# Nanobody variants against a Mor domain protein

The target is a Mor transcription activator domain-containing protein from Hyphomicrobiales.

Target sequence: MSDELRSAELLHLLGQADFVRLAETYGGRRLYVPASSDDTALAKDLGATAAKKLARRYSGSYIRVPLARELRARQYREAGASNGDIAGRLGITETGVDKLFRRMPDKPVKGSRDPRQTDLFSSN

Starting nanobody and first template, numbered sequentially along the chain: EVQLVESGGGLVQPGRSLTLSCAASGFTISNRVIGWYRQAPGKQRELVAAIISGGGAAADSVKGRFTISRDNAKNSIYLQMNSLRPEDTALYYCAATEGSRYEFYWGQGTQVTVSS

A model of the two together, with the target as the first chain:
């Protein structure tokens, strides 16, 4: 399974917040998803709901968790994040962030900080 | 008011092609994660193709045969299905994220039946 397809599947399964937490915590690693829902380590890292969804889908399997840098960069930008913020969260340089966006055929539209929206980053 | 409506399914012979369409209303699909899923009777729903930020990817079972695309001007998502096989028989759903909360919306599905 390609990293793009895996990322889409995990995003659909978990929702944005839980997917981002998964990728930030386990990105680039193989994750064993236990068959039982009593694995407190996974639930502690991701929350009980996300852990249950992973167990139901991938029970008893290893999954390679994608870094999902392009998806995360797009989501952070749409939420209004600066290049510096995105670089920090992805663990890459601001030049690397620029390169990610240049490679996208549909560049993200930078979101406004709508006061009615939940901010993905700490508010200032 | 947020709605995804699939169309283009039908009964076809093996080796033929179909194009599925998915019209979105109540939101725009540009810059969204979009995908096509399918569910055969008695099986779990599986992702067959998706677009996140690139040209899209297809599952190994349909790679080289199915191509996902979108038309932002028509606010529509497509699945080109070539060289159809009996195992492609399923109810096909489109899915898309919406807004900054990335809530996923699903259509009702369109049936594809591949039978000789």
């Amino acid at each position: 399974m390609s990293d793009e397809l895996r990322s889409a599947e995990l995003l659909h399964l978990l929702g944005q917040a839980d997917f981002v937490r998964l990728a930030e915590t386990y990105g680039g690693r193989r994750l064993y998803v236990p068959a039982s829902s009593d694995d407190t380590a996974l639930a502690k890292d991701l929350g009980a709901t996300a852990a249950k969804k992973l167990a139901r889908r991938y029970s008893g399997s290893y999954i390679r968790v994608p870094l999902a840098r392009e998806l995360r960069a797009r989501q952070y930008r749409e939420a209004g994040a600066s290049n510096g913020d995105i670089a920090g969260r992805l663990g890459i340089t601001e030049t690397g962030v620029d390169k990610l966006f240049r490679r996208m055929p549909d560049k993200p539209v930078k979101g406004s900080r709508d006061p009615r929206q939940t901010d993905l980053f700490s508010s200032n | 008011e947020v709605q995804l409506v699939e169309s283009g399914g039908g009964l076809v012979q093996p080796g033929r092609s179909l194009t599925l369409s998915c019209a979105a209303s109540g939101f725009t699909i540009s810059n969204r994660v979009i995908g096509w899923y399918r569910q055969a009777p008695g099986k779990q729903r599986e992702l067959v193709a998706a677009i996140i930020s690139g040209g899209g990817a297809a599952a190994d079972s349909v790679k080289g045969r199915f191509t996902i695309s979108r038309d932002n001007a028509k606010n529509s998502i497509y699945l080109q299905m070539n060289s159809l096989r009996p195992e492609d028989t399923a109810l096909y759903y489109c899915a898309a994220t919406e807004g900054s909360r990335y809530e996923f919306y699903w259509g009702q599905g369109t049936q594809v039946t591949v039978s000789s």

All structures and effects described here are computed predictions, judged at the binding interface, and none is measured.

1. What does S100->T in CDR3 do? Prediction: The score is essentially unchanged, so the template stays. Serine only grazes target Q16, and threonine's extra methyl group comes with just a faint touch on target E78.

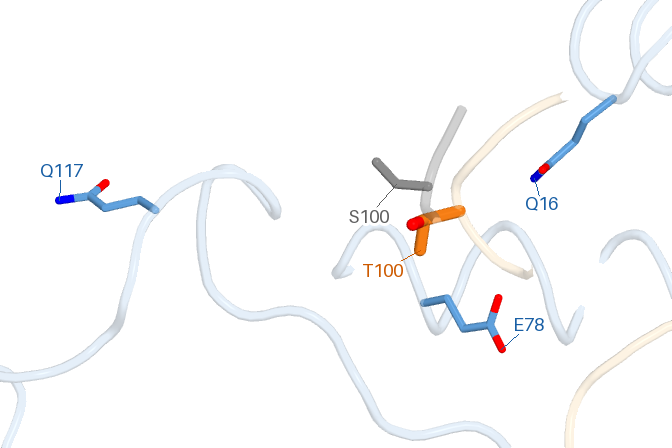
S100->T near target Q16, E78 and Q117, with the old side chain gray, the new one orange and target residues blue. These views use one predicted model apiece and draw its polar contacts as dashes; the text follows the consensus of the predictions, so the two can differ.

2. What about S53->I with G56->P in CDR2? Prediction: The variant ties with the template. Binder residue 53 trades a hydrogen bond to target E70 for packing against target E70, L71, R74 and M104, while P56 makes no lasting contact. The pose shifts and binder I52 loses several contacts, which may offset the new packing.

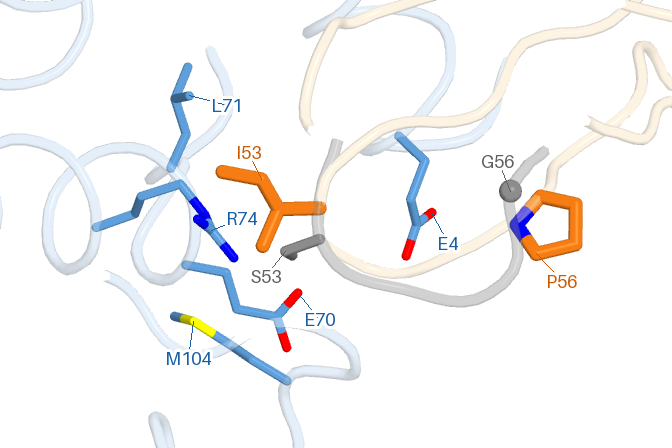
S53->I and G56->P with target E4, E70, L71, R74 and M104.

3. How does Y102->T in CDR3 fare? Prediction: It scores about the same. The tyrosine brushes target Q16, and in a shifted pose threonine brushes target L14 and G15, so the ring seems dispensable here.

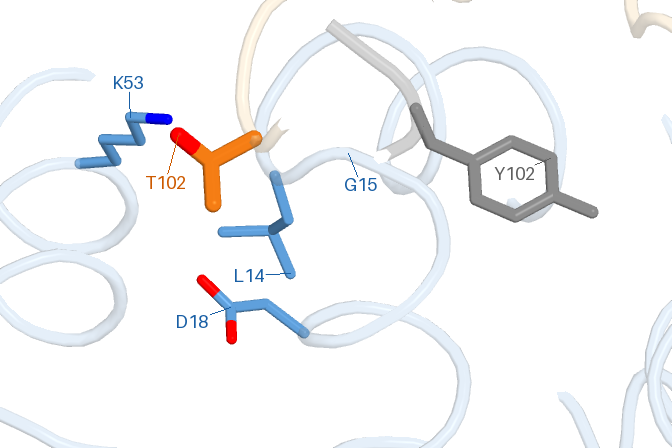
Y102->T near target L14 and G15, with the old binder overlaid on the new pose.

4. What happens with S53->V? Prediction: Modelled binding holds steady. Valine cannot keep serine's hydrogen bond to target E70, but it rests against target E70 and L71, apparently an even exchange.

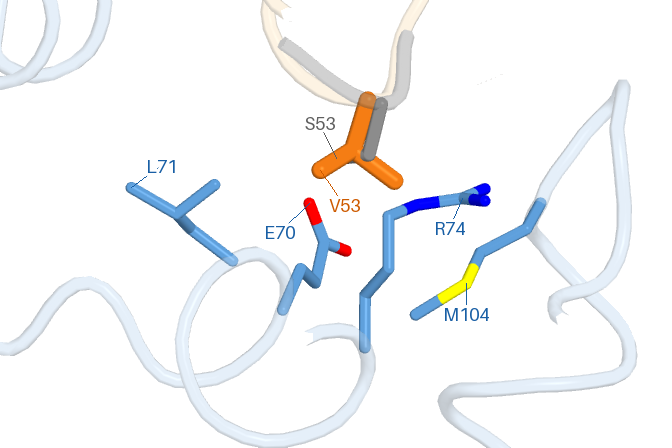
S53->V beside target E70 and L71.

5. Does reversing a CDR1 charge with R32->D matter? Prediction: The variant is level with the template. Arginine has no stable partner, whereas aspartate forms a salt bridge with target R113. That gain may be cancelled by the nearby negative charge of target E78 and by a shifted pose that loses contacts with target E4.

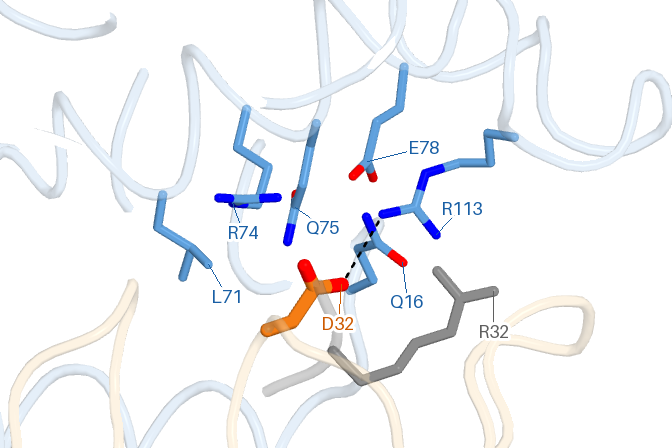
R32->D with target R74, E78 and R113.

6. What does R101->S in CDR3 do? Prediction: It makes no real difference to the score. A glancing contact with target Q16 gives way to one with target Q117. Binder S53 also loses its hydrogen bond to target E70, at no evident cost.

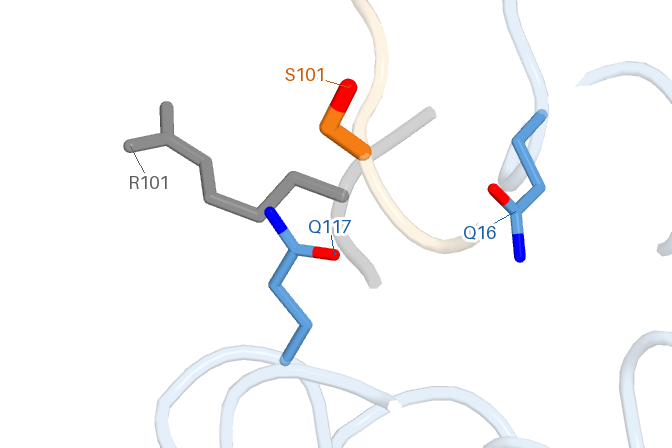
R101->S with target Q16 and Q117.

7. How about R32->K in CDR1 with G56->A in CDR2? Prediction: Binding is expected to stay much the same. Neither new side chain holds on to the target. As the pose shifts, the binder gains contacts with target H12 and L5 but loses some with target E4.

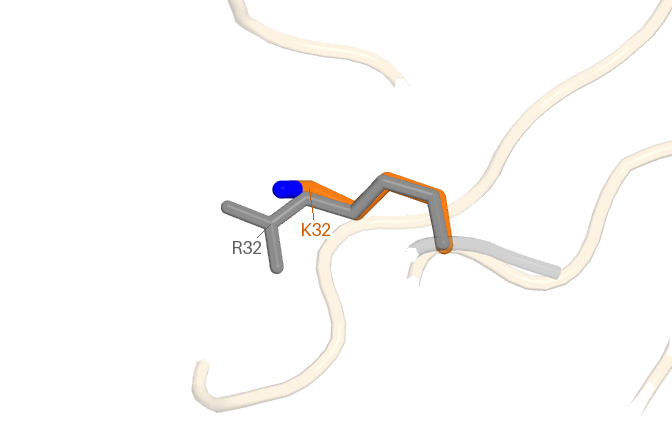
R32->K, with the old binder overlaid on the new pose and no target residue near enough to draw.

8. What follows from F104->I in CDR3? Prediction: The mutation is predicted to boost binding, and this variant becomes the template. Both side chains lie against target H12, but now the backbone of binder V33 also hydrogen-bonds to that histidine, and binder A57 meets target L5. The smaller, branched side chain may let the nanobody settle better along this helix.

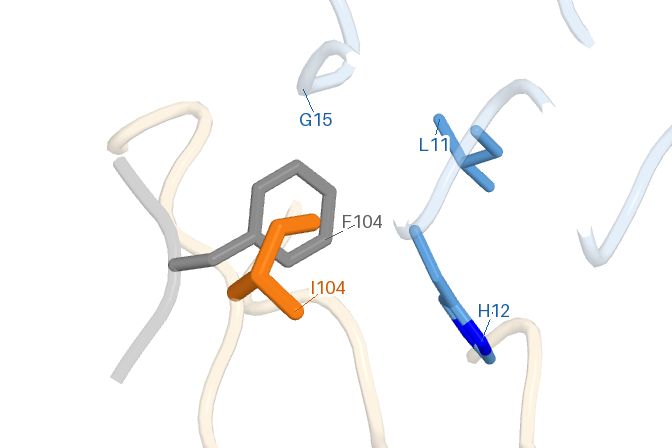
F104->I beside target L11, H12 and G15.

9. What about A59->Y in CDR2 with G99->H in CDR3? Prediction: The pair is far inferior by the score. The original residues only skim target L5 and Q16, respectively, and the variant cannot be placed reliably on the target. Larger side chains may not fit, but neither mutation can be blamed individually.

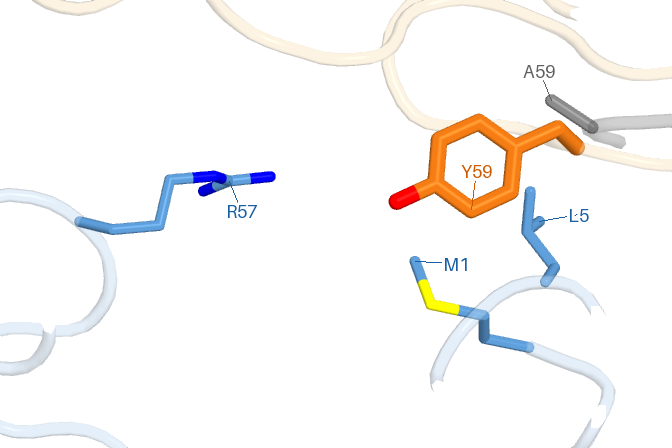
A59->Y with target M1, L5 and R57.

10. How do R101->Y and I104->F in CDR3 fare together? Prediction: They are predicted to diminish binding. Binder Y101 gains packing against target Q117, but the pose shifts and binder F104 loses its hold on target H12. Binder V33 and Y37 lose their hydrogen bonds to that histidine, although binder W106 now touches it. Undoing variant 8 is the likely cause.

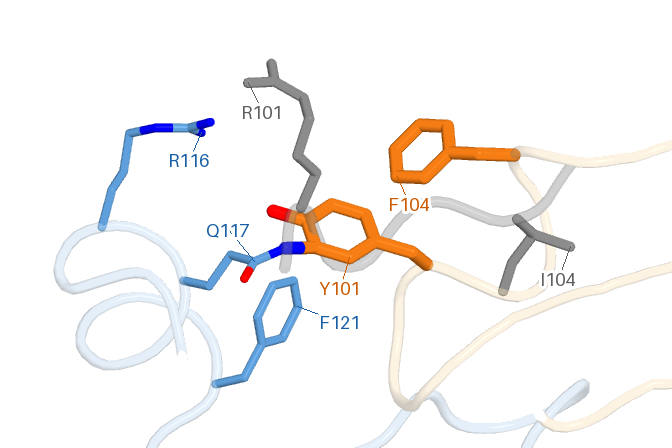
R101->Y and I104->F near target R116, Q117 and F121, with the old binder overlaid on the new pose.

11. What does N31->D in CDR1 do alongside R101->S? Prediction: The score hardly moves. Asparagine hydrogen-bonds to target R74 and the backbone of target D106, and aspartate replaces these bonds with a salt bridge to R74, perhaps of similar worth. Binder S101 only grazes target R113.

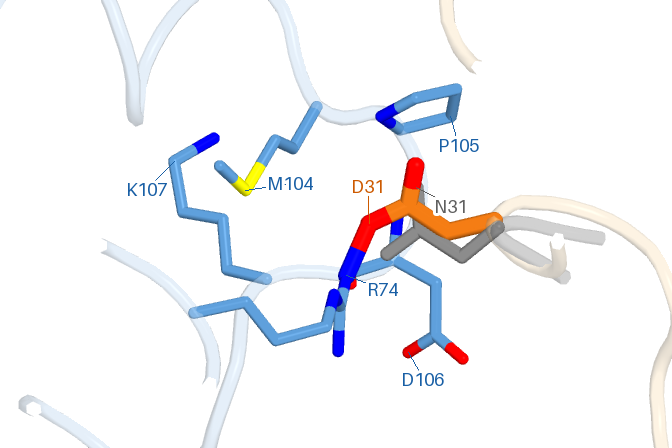
N31->D with target R74, P105 and D106.

12. Does R101->E change anything? Prediction: It ties with the template. Arginine has no persistent contact here and glutamate scarcely reaches target Q16, suggesting that charge matters little at this position.

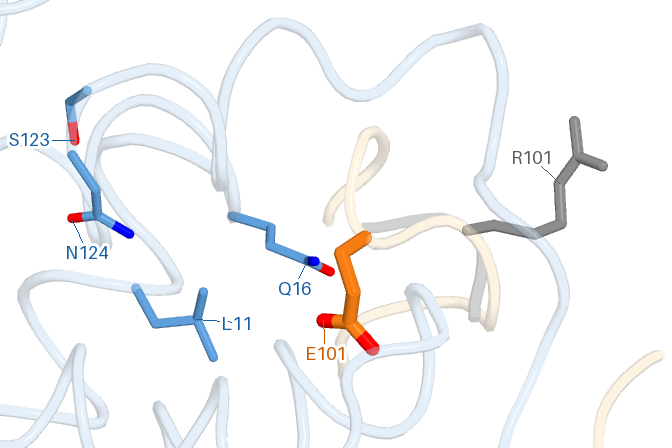
R101->E with target L11, Q16, S123 and N124.

13. What happens with I104->Y? Prediction: The variant is inferior by the score. Tyrosine still lies against target H12, joined by binder W106, but binder V33 loses its backbone hydrogen bond to H12 and its packing against target A8 and H12. Like phenylalanine, this aromatic residue seems to disturb the neighbouring fit.

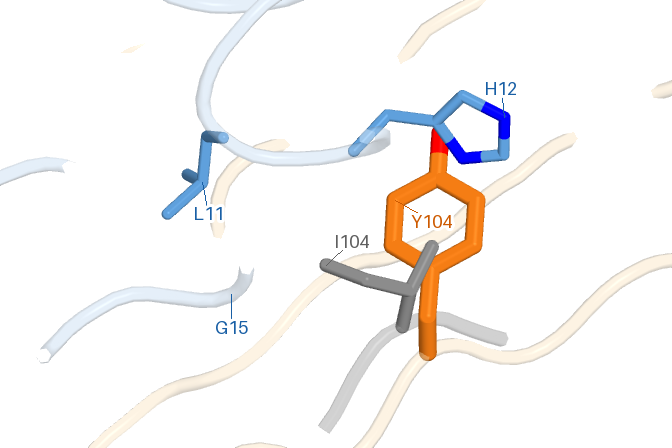
I104->Y beside target L11, H12 and G15.

14. What about V33->I in CDR1 with R101->Y? Prediction: This pair is predicted to diminish binding. In the template, V33 nestles against target A8, L11 and H12, while R101 has no regular partner. An extra carbon could crowd the helix, but the variant's pose is too uncertain to show a cause.

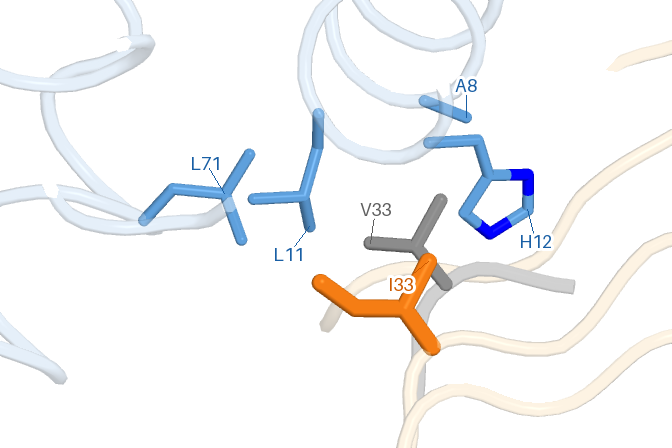
V33->I with target A8, L11, H12 and L71.

15. How do I34->V in CDR1 and I52->P in CDR2 fare? Prediction: By the score they are greatly inferior, and no dependable pose emerges. Binder I34 hardly meets the target, whereas I52 contacts target E4, S7 and L71 and makes a backbone hydrogen bond to E4. Proline restricts the backbone and lacks an amide hydrogen, making it a plausible but unproven cause.

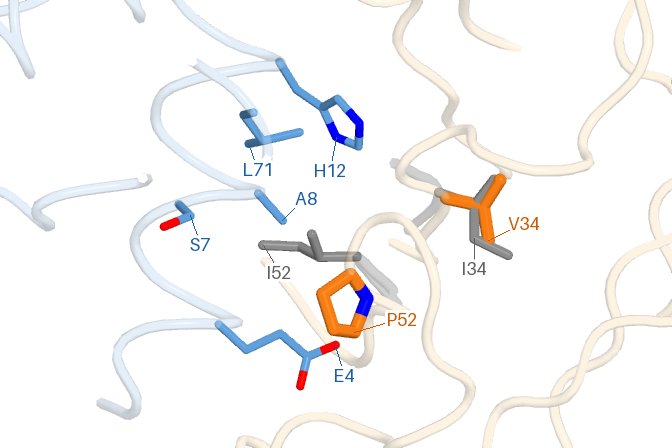
I52->P and I34->V near target E4, S7, H12 and L71, with the variant overlaid on the template's pose.

16. What does N31->D do alone? Prediction: Computed binding is about unchanged. Asparagine's hydrogen bonds to target R74 and D106 disappear, and aspartate sits against the similarly charged D106. These contacts do not explain why the score holds.

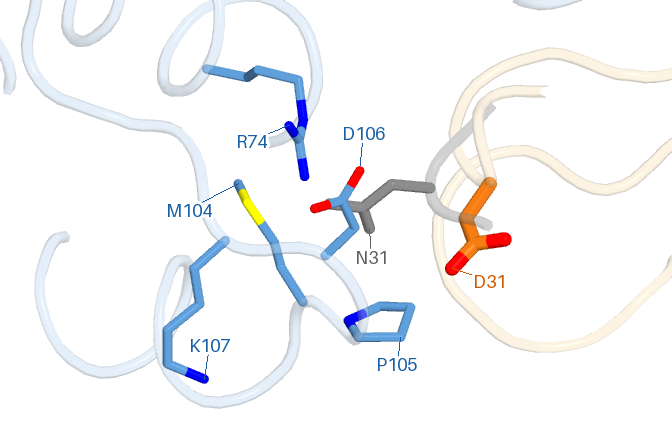
N31->D beside target R74, D106 and K107.

17. What about S30->Y in CDR1 with A58->Y in CDR2? Prediction: The variant is superior by the score, and both mutations join the template. Binder Y30 leans on target D106, which serine only brushes, while residue 58 still just skims target L5. Binder L47 gains contact with target A8, though binder I52 loses its hydrogen bond to target E4 and its contact with S7. The broad Y30 ring may help, but neither mutation is tested alone.

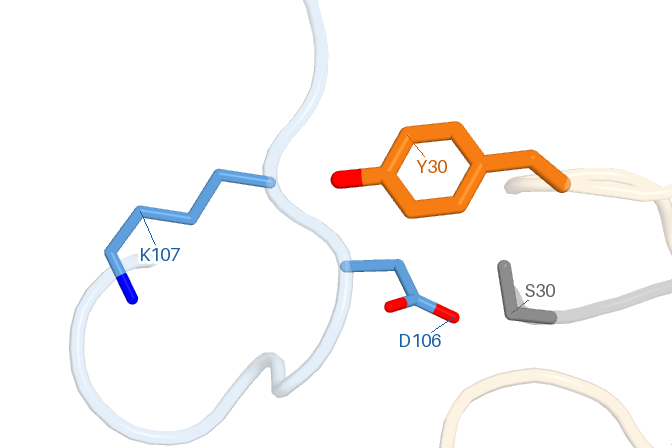
S30->Y beside target D106 and K107.

18. How does N31->D combine with I52->Y? Prediction: The combination is predicted to diminish binding. Binder D31 forms a salt bridge with target R74, but gives up a hydrogen bond to the backbone of target K107 and lies near negatively charged target E78. Binder Y52 keeps contact with target E4 and L71 but loses A8. Since N31->D is neutral on the previous template, suspicion falls tentatively on the bulky tyrosine.

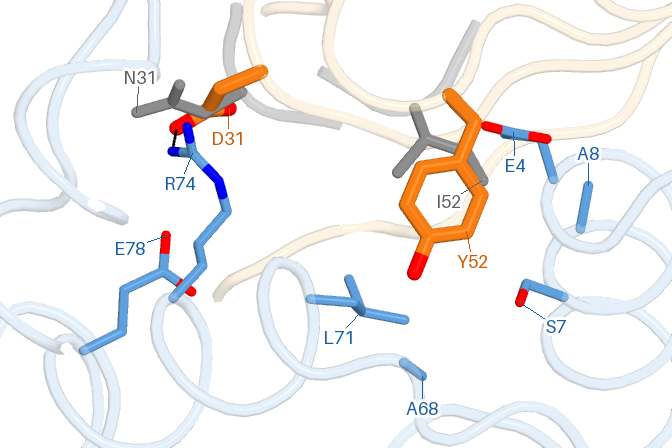
N31->D and I52->Y with target E4, A8, L71, R74 and E78.

19. What does G55->R in CDR2 do? Prediction: It is predicted to boost binding and is kept. Glycine makes no lasting contact, whereas arginine forms a salt bridge with target E70, hydrogen-bonds to the backbone of target R103 and lies against target P105. Its length and positive charge appear to suit this site. Binder S53 loses its hydrogen bond to target E70 and binder N31 its packing against target D106, but the backbones of binder S53 and G54 now bond to D106.

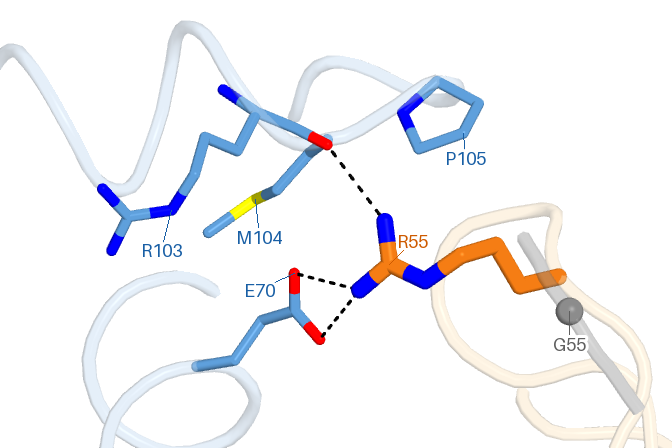
G55->R with target E70, R103, M104 and P105.

The best design overall is variant 19, which carries S30->Y, G55->R, A58->Y and F104->I. It is far superior to the start by the score, and its interface is predicted with confidence.

Its sequence: EVQLVESGGGLVQPGRSLTLSCAASGFTIYNRVIGWYRQAPGKQRELVAAIISGRGAYADSVKGRFTISRDNAKNSIYLQMNSLRPEDTALYYCAATEGSRYEIYWGQGTQVTVSS

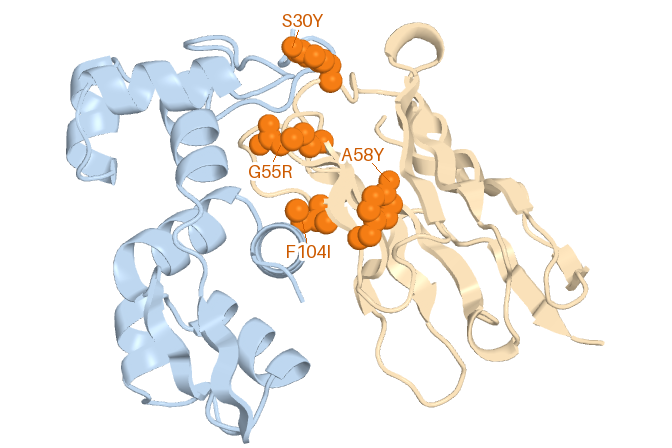
The final complex, with the target pale blue, the binder pale orange and side chains that differ from the start as orange spheres.

What does this target want from a binder? Along the target helix from E4 to H12, the predictions favor aliphatic side chains at binder V33, L47, I52 and I104, with hydrogen bonds to target H12 from binder Y37 and the V33 backbone. Around target E70, R74 and the loop from M104 to K107, they favor a long, positive arginine at binder position 55, a polar partner for R74 at 31, and a CDR2 backbone able to bond to target D106. Tyrosines at binder positions 30 and 58 are favored as a pair.

The predictions argue against phenylalanine or tyrosine at binder position 104. They also disfavor proline or tyrosine at 52 and extra bulk at 33, 59 and 99, though that evidence comes only from paired mutations. Single mutations at binder positions 32, 53 and 100 to 102 make little predicted difference.